Client: The target is the bacterial small ribosomal subunit protein bS6: MRKFETLLLLSPELSPDAREALLVKLVSIIEKNKGQFTVNHWGMRDLAYPVQKHMRGYYVLLEYTTYPNIIEELERIIRITNGIFKFMTIKLEEHIEEKQLEEVV

The starting binder is a nanobody: QVQLQESGGGLVQAGGSLRLSCTTSGFTKEIYSLSWFRQAPGEEREFVGRIFLSFQLKRYADSVKGRFTISRDNAKNTFYLQMNSLKTEDTAVYYCAAQVNYLEPYYWGQGTQVTVSS

Computed backbone of the complex, before any changes:
Amino acid sequence: MRKFETLLLLSPELSPDAREALLVKLVSIIEKNKGQFTVNHWGMRDLAYPVQKHMRGYYVLLEYTTYPNIIEELERIIRITNGIFKFMTIKLEEHIEEKQLEEVV
Amino acid sequence: QVQLQESGGGLVQAGGSLRLSCTTSGFTKEIYSLSWFRQAPGEEREFVGRIFLSFQLKRYADSVKGRFTISRDNAKNTFYLQMNSLKTEDTAVYYCAAQVNYLEPYYWGQGTQVTVSS
Repeated sequence: MRKFETLLLLSPELSPDAREALLVKLVSIIEKNKGQFTVNHWGMRDLAYPVQKHMRGYYVLLEYTTYPNIIEELERIIRITNGIFKFMTIKLEEHIEEKQLEEVV
Repeated sequence: QVQLQESGGGLVQAGGSLRLSCTTSGFTKEIYSLSWFRQAPGEEREFVGRIFLSFQLKRYADSVKGRFTISRDNAKNTFYLQMNSLKTEDTAVYYCAAQVNYLEPYYWGQGTQVTVSS
């Protein structure tokens, strides 16, 4: 497993309950595949320019462990989820490639 | 062809300031993030700070929050780390790194030495 972060910009029009349901759906993909996760709410912020005609948005950072092929599924779900304006996934630098670990593409 | 080059390291007294620069060149793909890492002798590389470029959003390690600031000059393809209130614990080789997507490994500079004396 490797460490990743996915940064999300969410619609300011999502209610707290709708936002939570959205995030639960995303992290369930990670959890189902034996990953650990932390949801960091960075909160509502003013934007320097409009994104999808909104001057505000809600930032969330997902920190998680998973296999690289699971990220493809996660991002597919993100792309079809109403209320997610932007996202970006990065791989974190980590020292987990010890001798017995399996390498993935 | 891809190259990151750090500069600006040196010797500085505790409580002082220093600004590091990282110049990027040769990238044919959009850069997702630019990061600073550091490595003290005999230790693992440690995350210092990152900018998520399309988001214009910055994240810092807890050990440097409030003291270090990341900035960028797009016209010069240059990425900066402003280090204030330096401590002897900040002594390390500082590396600039870039990531173009989550599938590729990081691209690294050669590092620049920062030494903070008491």

Where do they meet?

Consultant: Every structure and binding outcome here comes from computation, not experiment. Numbering is sequential along each chain, with no antibody scheme.

The binder's CDR2 loop lies across the target's strands. Its Phe52, Phe55 and Leu57 cover a largely hydrophobic patch including target Leu7, Trp42, Tyr59 and Met88, while its Arg59 forms salt bridges with target Glu5 and Glu63. From CDR3, Tyr102 reaches target Phe4, Ile71, Thr89 and Ile90. Each mutant is compared with the reference, meaning the best design so far.

Client: Would the binder bind better or worse after Tyr32Lys/Ser33Gly/Phe55Tyr?

Consultant: Far worse, by prediction. In the reference, binder Tyr32 rests on target Met88 and Ile90, and binder Phe55 sits among target Leu7, Tyr59 and Phe87. The mutant cannot be placed reliably, so its contacts are unknown and no single substitution takes the blame.

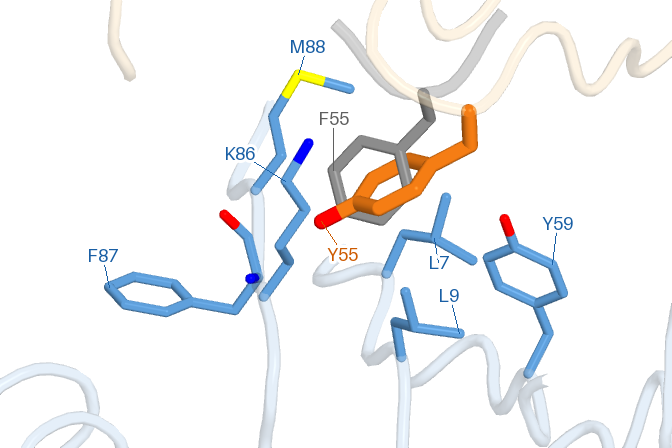
Phe55Tyr near target Leu7, Tyr59 and Phe87, with the old side chain gray, the new one orange and target residues blue. Here and below, any dashes link polar atoms that lie close in one sampled model; the text goes by what most predictions agree on, which may be fewer bonds.

Client: Does Tyr102Ser improve recognition of the target?

Consultant: No, predicted recognition worsens greatly. Serine still touches target Thr89 and Ile90 but loses Phe4 and Ile71. As this is the only substitution, it suggests that the ring's reach to those hydrophobic side chains matters.

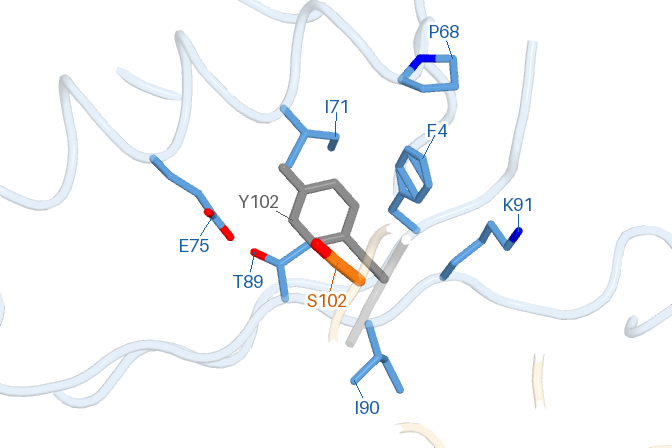
Tyr102Ser beside target Phe4, Ile71, Thr89 and Ile90.

Client: Is Ser33Asp/Glu104Asp an improvement in binding?

Consultant: No, a large predicted regression. Binder Ser33 only grazes target Ile90, as binder Glu104 does target Lys91, and the mutant has no dependable placement. Such marginal contacts do not explain the loss.

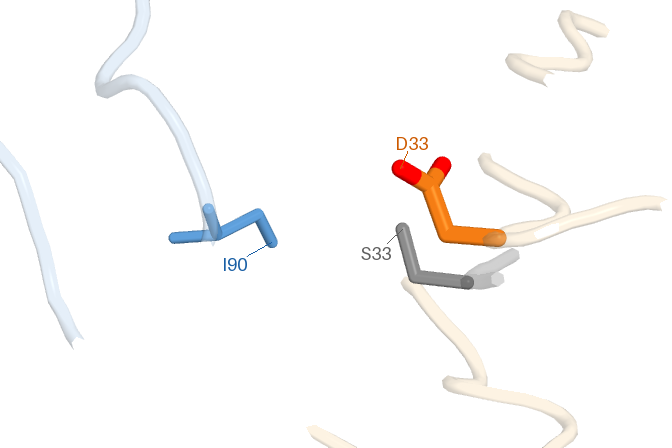
Ser33Asp beside target Ile90.

Client: How does Phe52Tyr/Leu57Met affect the thermodynamic favorability of binding?

Consultant: It is predicted to go up, and this mutant becomes the reference. Binder Tyr52 keeps the ring against target Leu7 and Met88, trades Ile90 for Trp42, and adds a hydrogen bond to Glu5. Binder Met57 stays on target Trp42 and Tyr59 while exchanging Leu7 for the target's Arg45. A hydroxyl plausibly suits the acidic edge of this hydrophobic patch, though either substitution could be responsible.

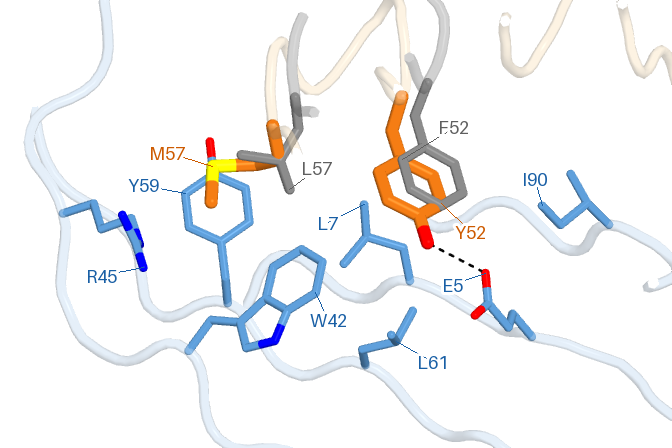
Phe52Tyr/Leu57Met with target Glu5, Leu7, Trp42, Arg45 and Tyr59.

Client: Would binding be better or worse after Ser54Gly/Tyr102Lys?

Consultant: Worse, the prediction says. Binder Gly54 keeps the backbone hydrogen bond to target Lys86 and adds one to Tyr49. Binder Lys102 gains a salt bridge with target Glu75 but leaves Phe4 and Ile90, and binder Arg50 loses its bridge to target Glu97. The new polar contacts apparently do not repay the losses.

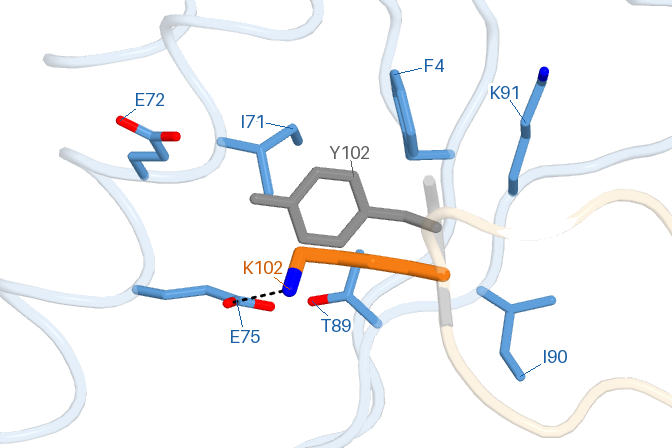
Tyr102Lys among target Phe4, Ile71, Glu75 and Thr89.

Client: Does Phe55Val/Asn101Leu confer better recognition?

Consultant: No, modelled recognition is much poorer, with no trustworthy bound arrangement. Binder Phe55 is well surrounded in the reference, whereas binder Asn101 merely brushes target Thr89. Valine may be too short to replace the ring, but the pair does not isolate that.

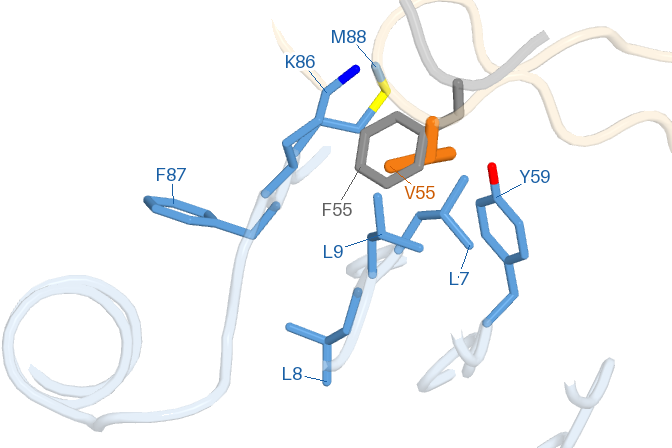
Phe55Val laid onto the reference pose, near target Leu7, Tyr59 and Phe87.

Client: Does Tyr52Trp/Phe55Ile represent an improvement?

Consultant: No, a severe regression is expected, and the mutant's position is uncertain. Both original rings lie against target Leu7 and Met88. Bulkier tryptophan lacks tyrosine's hydroxyl, and isoleucine branches close to the backbone, so either might spoil the fit.

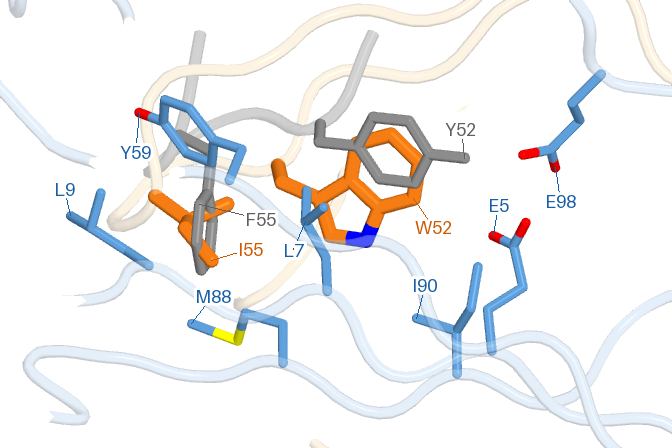
Tyr52Trp/Phe55Ile with target Glu5, Leu7, Tyr59 and Met88.

Client: What does Tyr52Arg/Tyr102Pro/Pro105Asp do to the favorability of binding?

Consultant: Computed favorability falls steeply. Binder Arg52 and Asp105 form salt bridges with target Glu5 and Lys91 respectively, but Arg52 loses target Trp42, and Asp105 lies near the like charge of target Glu94. Binder Pro102 makes a backbone hydrogen bond with target Lys91 while giving up Phe4, Ile71 and Ile90. Added charge pairs seem a poor exchange for aromatic packing here.

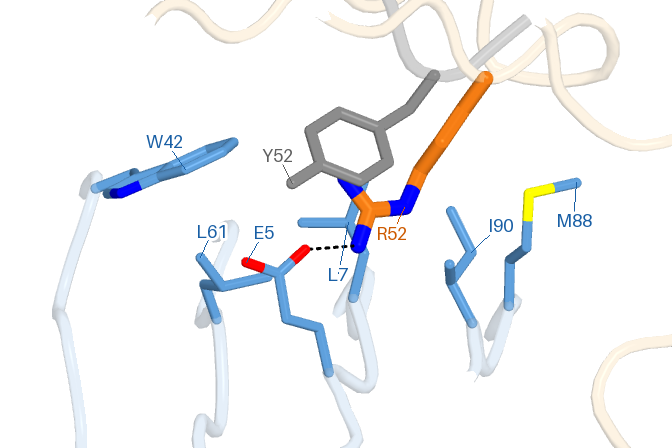
Tyr52Arg beside target Glu5, Leu7, Trp42 and Met88.

Client: Would the binder do better or worse with Tyr102Ser/Glu104Phe?

Consultant: Much worse, as modelled. Binder Ser102 retains only target Thr89, and binder Phe104 finds no steady partner where glutamate skimmed target Lys91. Binder Leu103 picks up target Ile71, apparently without making up for the missing tyrosine.

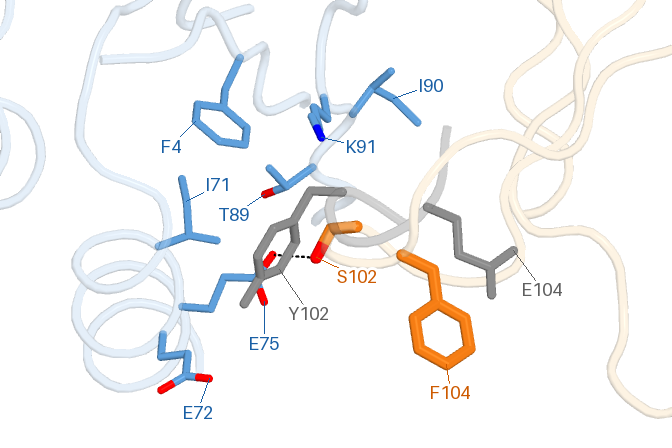
Tyr102Ser/Glu104Phe near target Phe4, Ile71, Thr89 and Lys91.

Client: Does Phe55Leu improve recognition?

Consultant: No, predicted recognition is about the same, so the reference stays. Leucine preserves the contacts with target Leu7, Lys86, Phe87 and Met88, and a backbone hydrogen bond replaces the packing against target Tyr59. Binder Gln56 gains target Leu47 and Ala48, while binder Arg50 loses target Ile90. This position evidently does not need an aromatic ring.

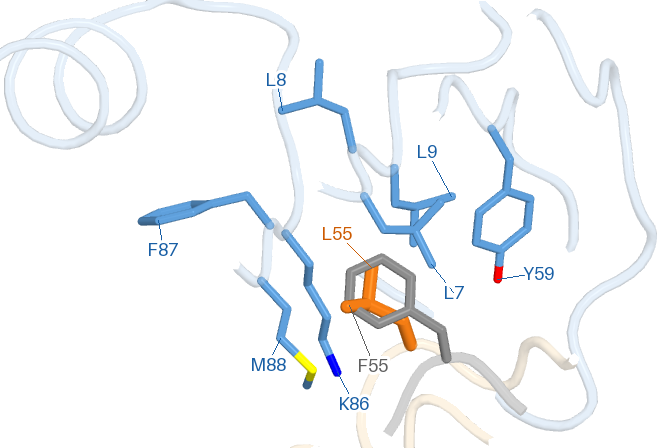
Phe55Leu among target Leu7, Tyr59, Lys86, Phe87 and Met88.

Client: Is Tyr52Met/Met57Phe/Tyr102Leu an improvement?

Consultant: No, a major computed regression. Binder Met52 loses the hydrogen bond to target Glu5, and binder Arg50 its salt bridge there. Binder Phe57 gains target Leu7 but leaves target Arg45 and Tyr59, while binder Leu102 misses target Phe4 and Ile71. Hydrophobicity alone seems insufficient, though the effects cannot be separated.

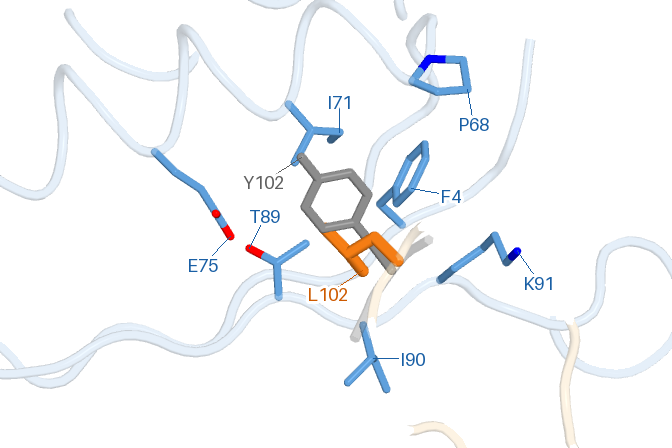
Tyr102Leu near target Phe4, Ile71, Thr89 and Lys91.

Client: How is the favorability of binding affected by Tyr52Met/Arg59Lys?

Consultant: It is expected to go down. Of the tyrosine's partners, binder Met52 keeps only target Leu7. Binder Lys59 still pairs with target Glu5 but swaps Glu63 for Glu98, and binder Arg50 also turns to target Glu98, leaving Glu5 and Glu97. The original network around target Glu5 may be the better fit.

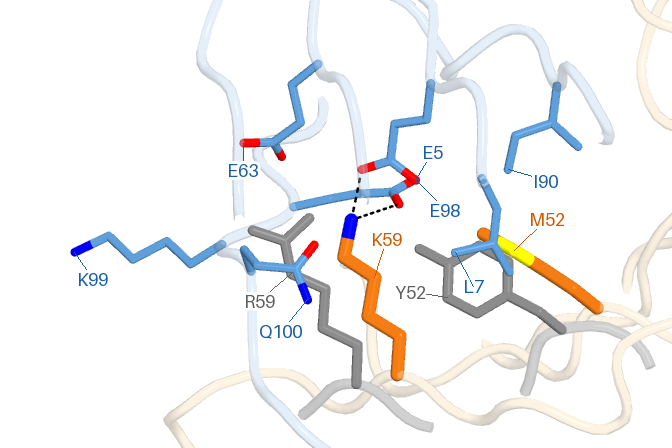
Tyr52Met/Arg59Lys with target Glu5, Leu7, Glu63 and Glu98.

Client: Would binding be better or worse after Ser54Trp/Met57Ile/Asn101Ser?

Consultant: Far worse, according to the prediction. Binder Trp54 leans on target Lys86 and Met88, its backbone bonding to target Tyr49 instead of Lys86. Binder Ile57 loses target Arg45, and binder Ser101 makes no lasting contact. Binder Tyr52 comes off target Met88, perhaps crowded by the tryptophan, though these shifts hardly explain so large a drop.

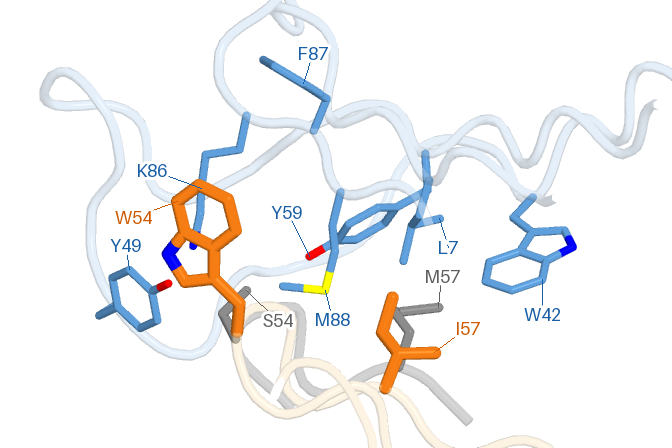
Ser54Trp/Met57Ile near target Trp42, Tyr49, Lys86 and Met88.

Client: Does Arg50Phe confer improved recognition?

Consultant: No, computed recognition worsens sharply. Phenylalanine keeps the contact with target Ile90 but cannot form arginine's salt bridges to target Glu5 and Glu97. This lone substitution points to the value of positive charge beside those carboxylates.

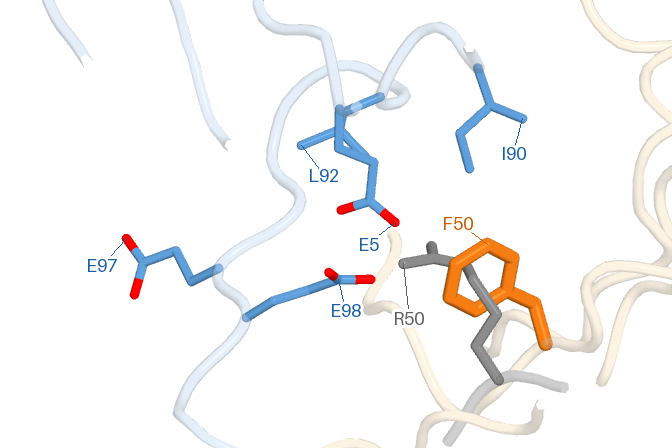
Arg50Phe beside target Glu5, Ile90 and Glu97.

Client: Does Tyr32Lys/Ser54Gly/Lys58Thr represent an improvement?

Consultant: Yes, a predicted improvement, and all three substitutions enter the reference. Binder Lys32 keeps target Met88 but loses Ile90, which binder Ser33 takes up. Binder Gly54 retains the backbone bond to target Lys86, and binder Thr58 just brushes target Trp42, where lysine had no steady contact. These small changes do not clearly explain the gain. Lys32 and Gly54 each appear in an earlier losing mutant too, so a poor combination need not condemn its parts.

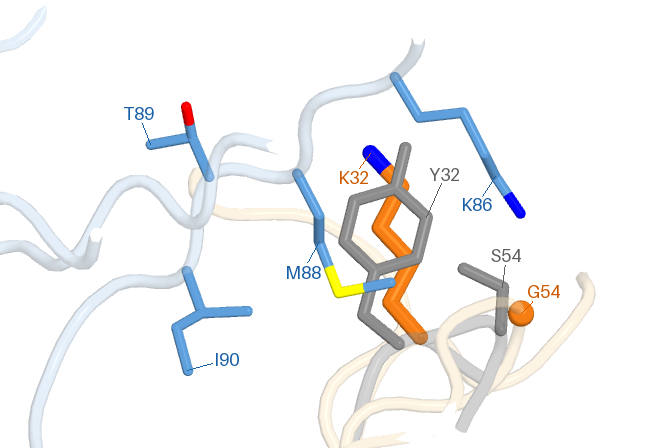
Tyr32Lys/Ser54Gly with target Lys86, Met88 and Ile90.

Client: On this reference, how does Phe55Leu affect the favorability of binding?

Consultant: Predicted favorability goes up, and Leu55 is carried forward. It keeps target Leu7, Lys86, Phe87 and Met88 and adds a backbone hydrogen bond to target Tyr59. Nearby, binder Gln56 bonds to the backbone of target Tyr49, and binder Met57 regains target Arg45. In this background phenylalanine has no packing against Tyr59 to lose, which may be why a previously neutral substitution now helps.

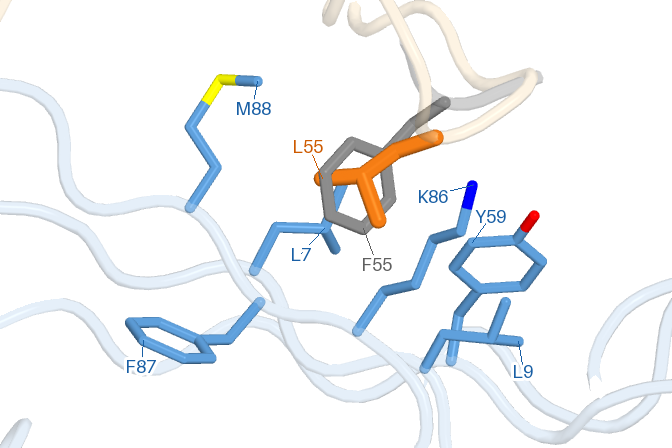
Phe55Leu beside target Leu7, Tyr59, Phe87 and Met88.

Client: Would the binder bind better or worse after Arg50Gln?

Consultant: Worse, in the model. Glutamine hydrogen-bonds to target Glu5, but the salt bridges to Glu5 and Glu97 disappear, along with the Ile90 contact. A neutral polar group seems to do only part of arginine's job.

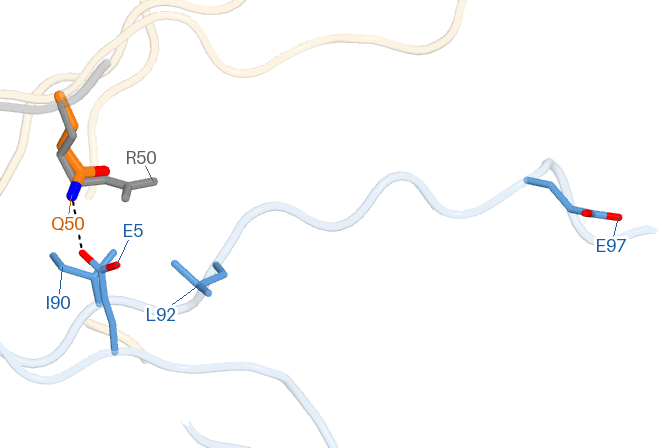
Arg50Gln near target Glu5, Ile90 and Glu97.

Client: Does Gln56Gly/Tyr102Ser improve recognition?

Consultant: No, recognition is predicted to worsen. Binder Gly56 gives up glutamine's packing against target Leu47 and Tyr49 and its hydrogen bonds to that loop's backbone. Binder Ser102 keeps target Phe4 and Thr89 here but again loses Ile71. Both shortened side chains may contribute.

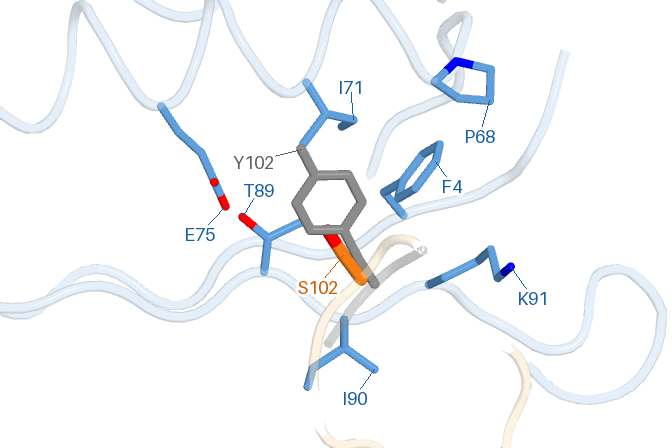
Tyr102Ser with target Phe4, Ile71 and Thr89.

Client: Is Tyr52Leu/Arg59Ser/Gln99Ile an improvement in binding?

Consultant: No, a large modelled regression, without a reliable placement. In the reference, binder Tyr52 bonds to target Glu5, binder Arg59 pairs with target Glu5 and Glu63, and binder Gln99 bonds to the backbone of target Lys91. Removing those groups together plausibly costs too much.

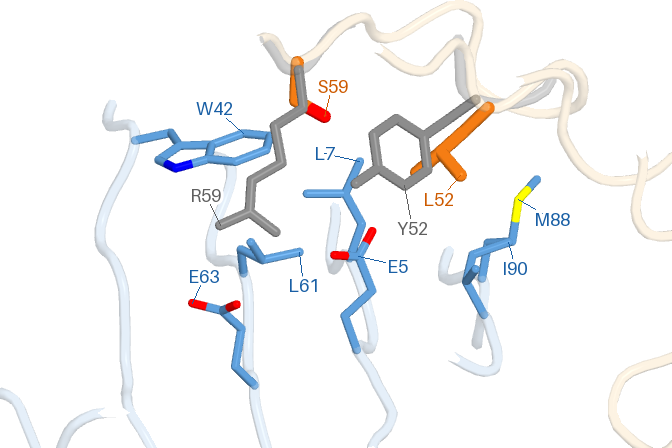
Tyr52Leu/Arg59Ser laid onto the reference pose, near target Glu5, Trp42 and Glu63.

Client: Which design comes out best?

Consultant: The one carrying Tyr32Lys/Phe52Tyr/Ser54Gly/Phe55Leu/Leu57Met/Lys58Thr. It is predicted to bind far better than the start, and its interface is modelled with confidence.

Its sequence is: QVQLQESGGGLVQAGGSLRLSCTTSGFTKEIKSLSWFRQAPGEEREFVGRIYLGLQMTRYADSVKGRFTISRDNAKNTFYLQMNSLKTEDTAVYYCAAQVNYLEPYYWGQGTQVTVSS

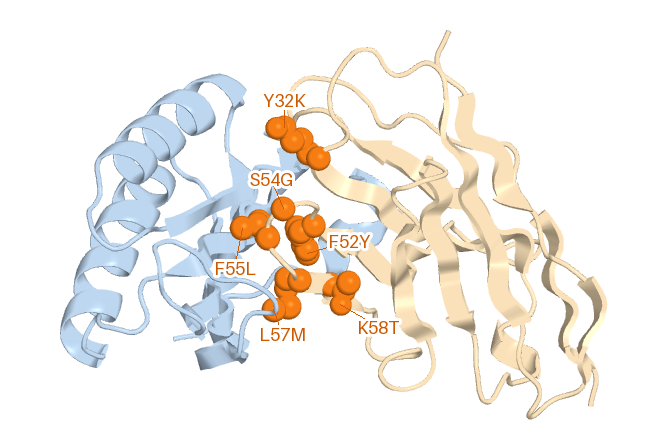
The final complex, with the target pale blue, the binder pale orange and side chains that differ from the start as orange spheres.

Client: What does this target want from a binder?

Consultant: The predictions favor a CDR2 that covers the hydrophobic patch around target Leu7, Trp42 and Met88 while satisfying its acidic border of Glu5, Glu63 and Glu97. On the binder, that means a positive arginine at 50, a hydrogen-bonding tyrosine ring at 52, leucine at 55, flexible methionine at 57 and arginine at 59. They also favor a small residue at 54, glutamines at 56 and 99 to bond to the target's backbone, and a tyrosine at 102 that reaches target Phe4 and Ile71. The evidence is firmest at binder positions 50, 55 and 102, where single substitutions isolate the effect; the rest is inferred from combinations.

They disfavor neutralizing binder Arg50 or replacing binder Tyr102, even when the replacement gains a salt bridge. More tentatively, they argue against replacing binder Tyr52, adding bulk at 54, or placing valine, isoleucine or tyrosine at 55.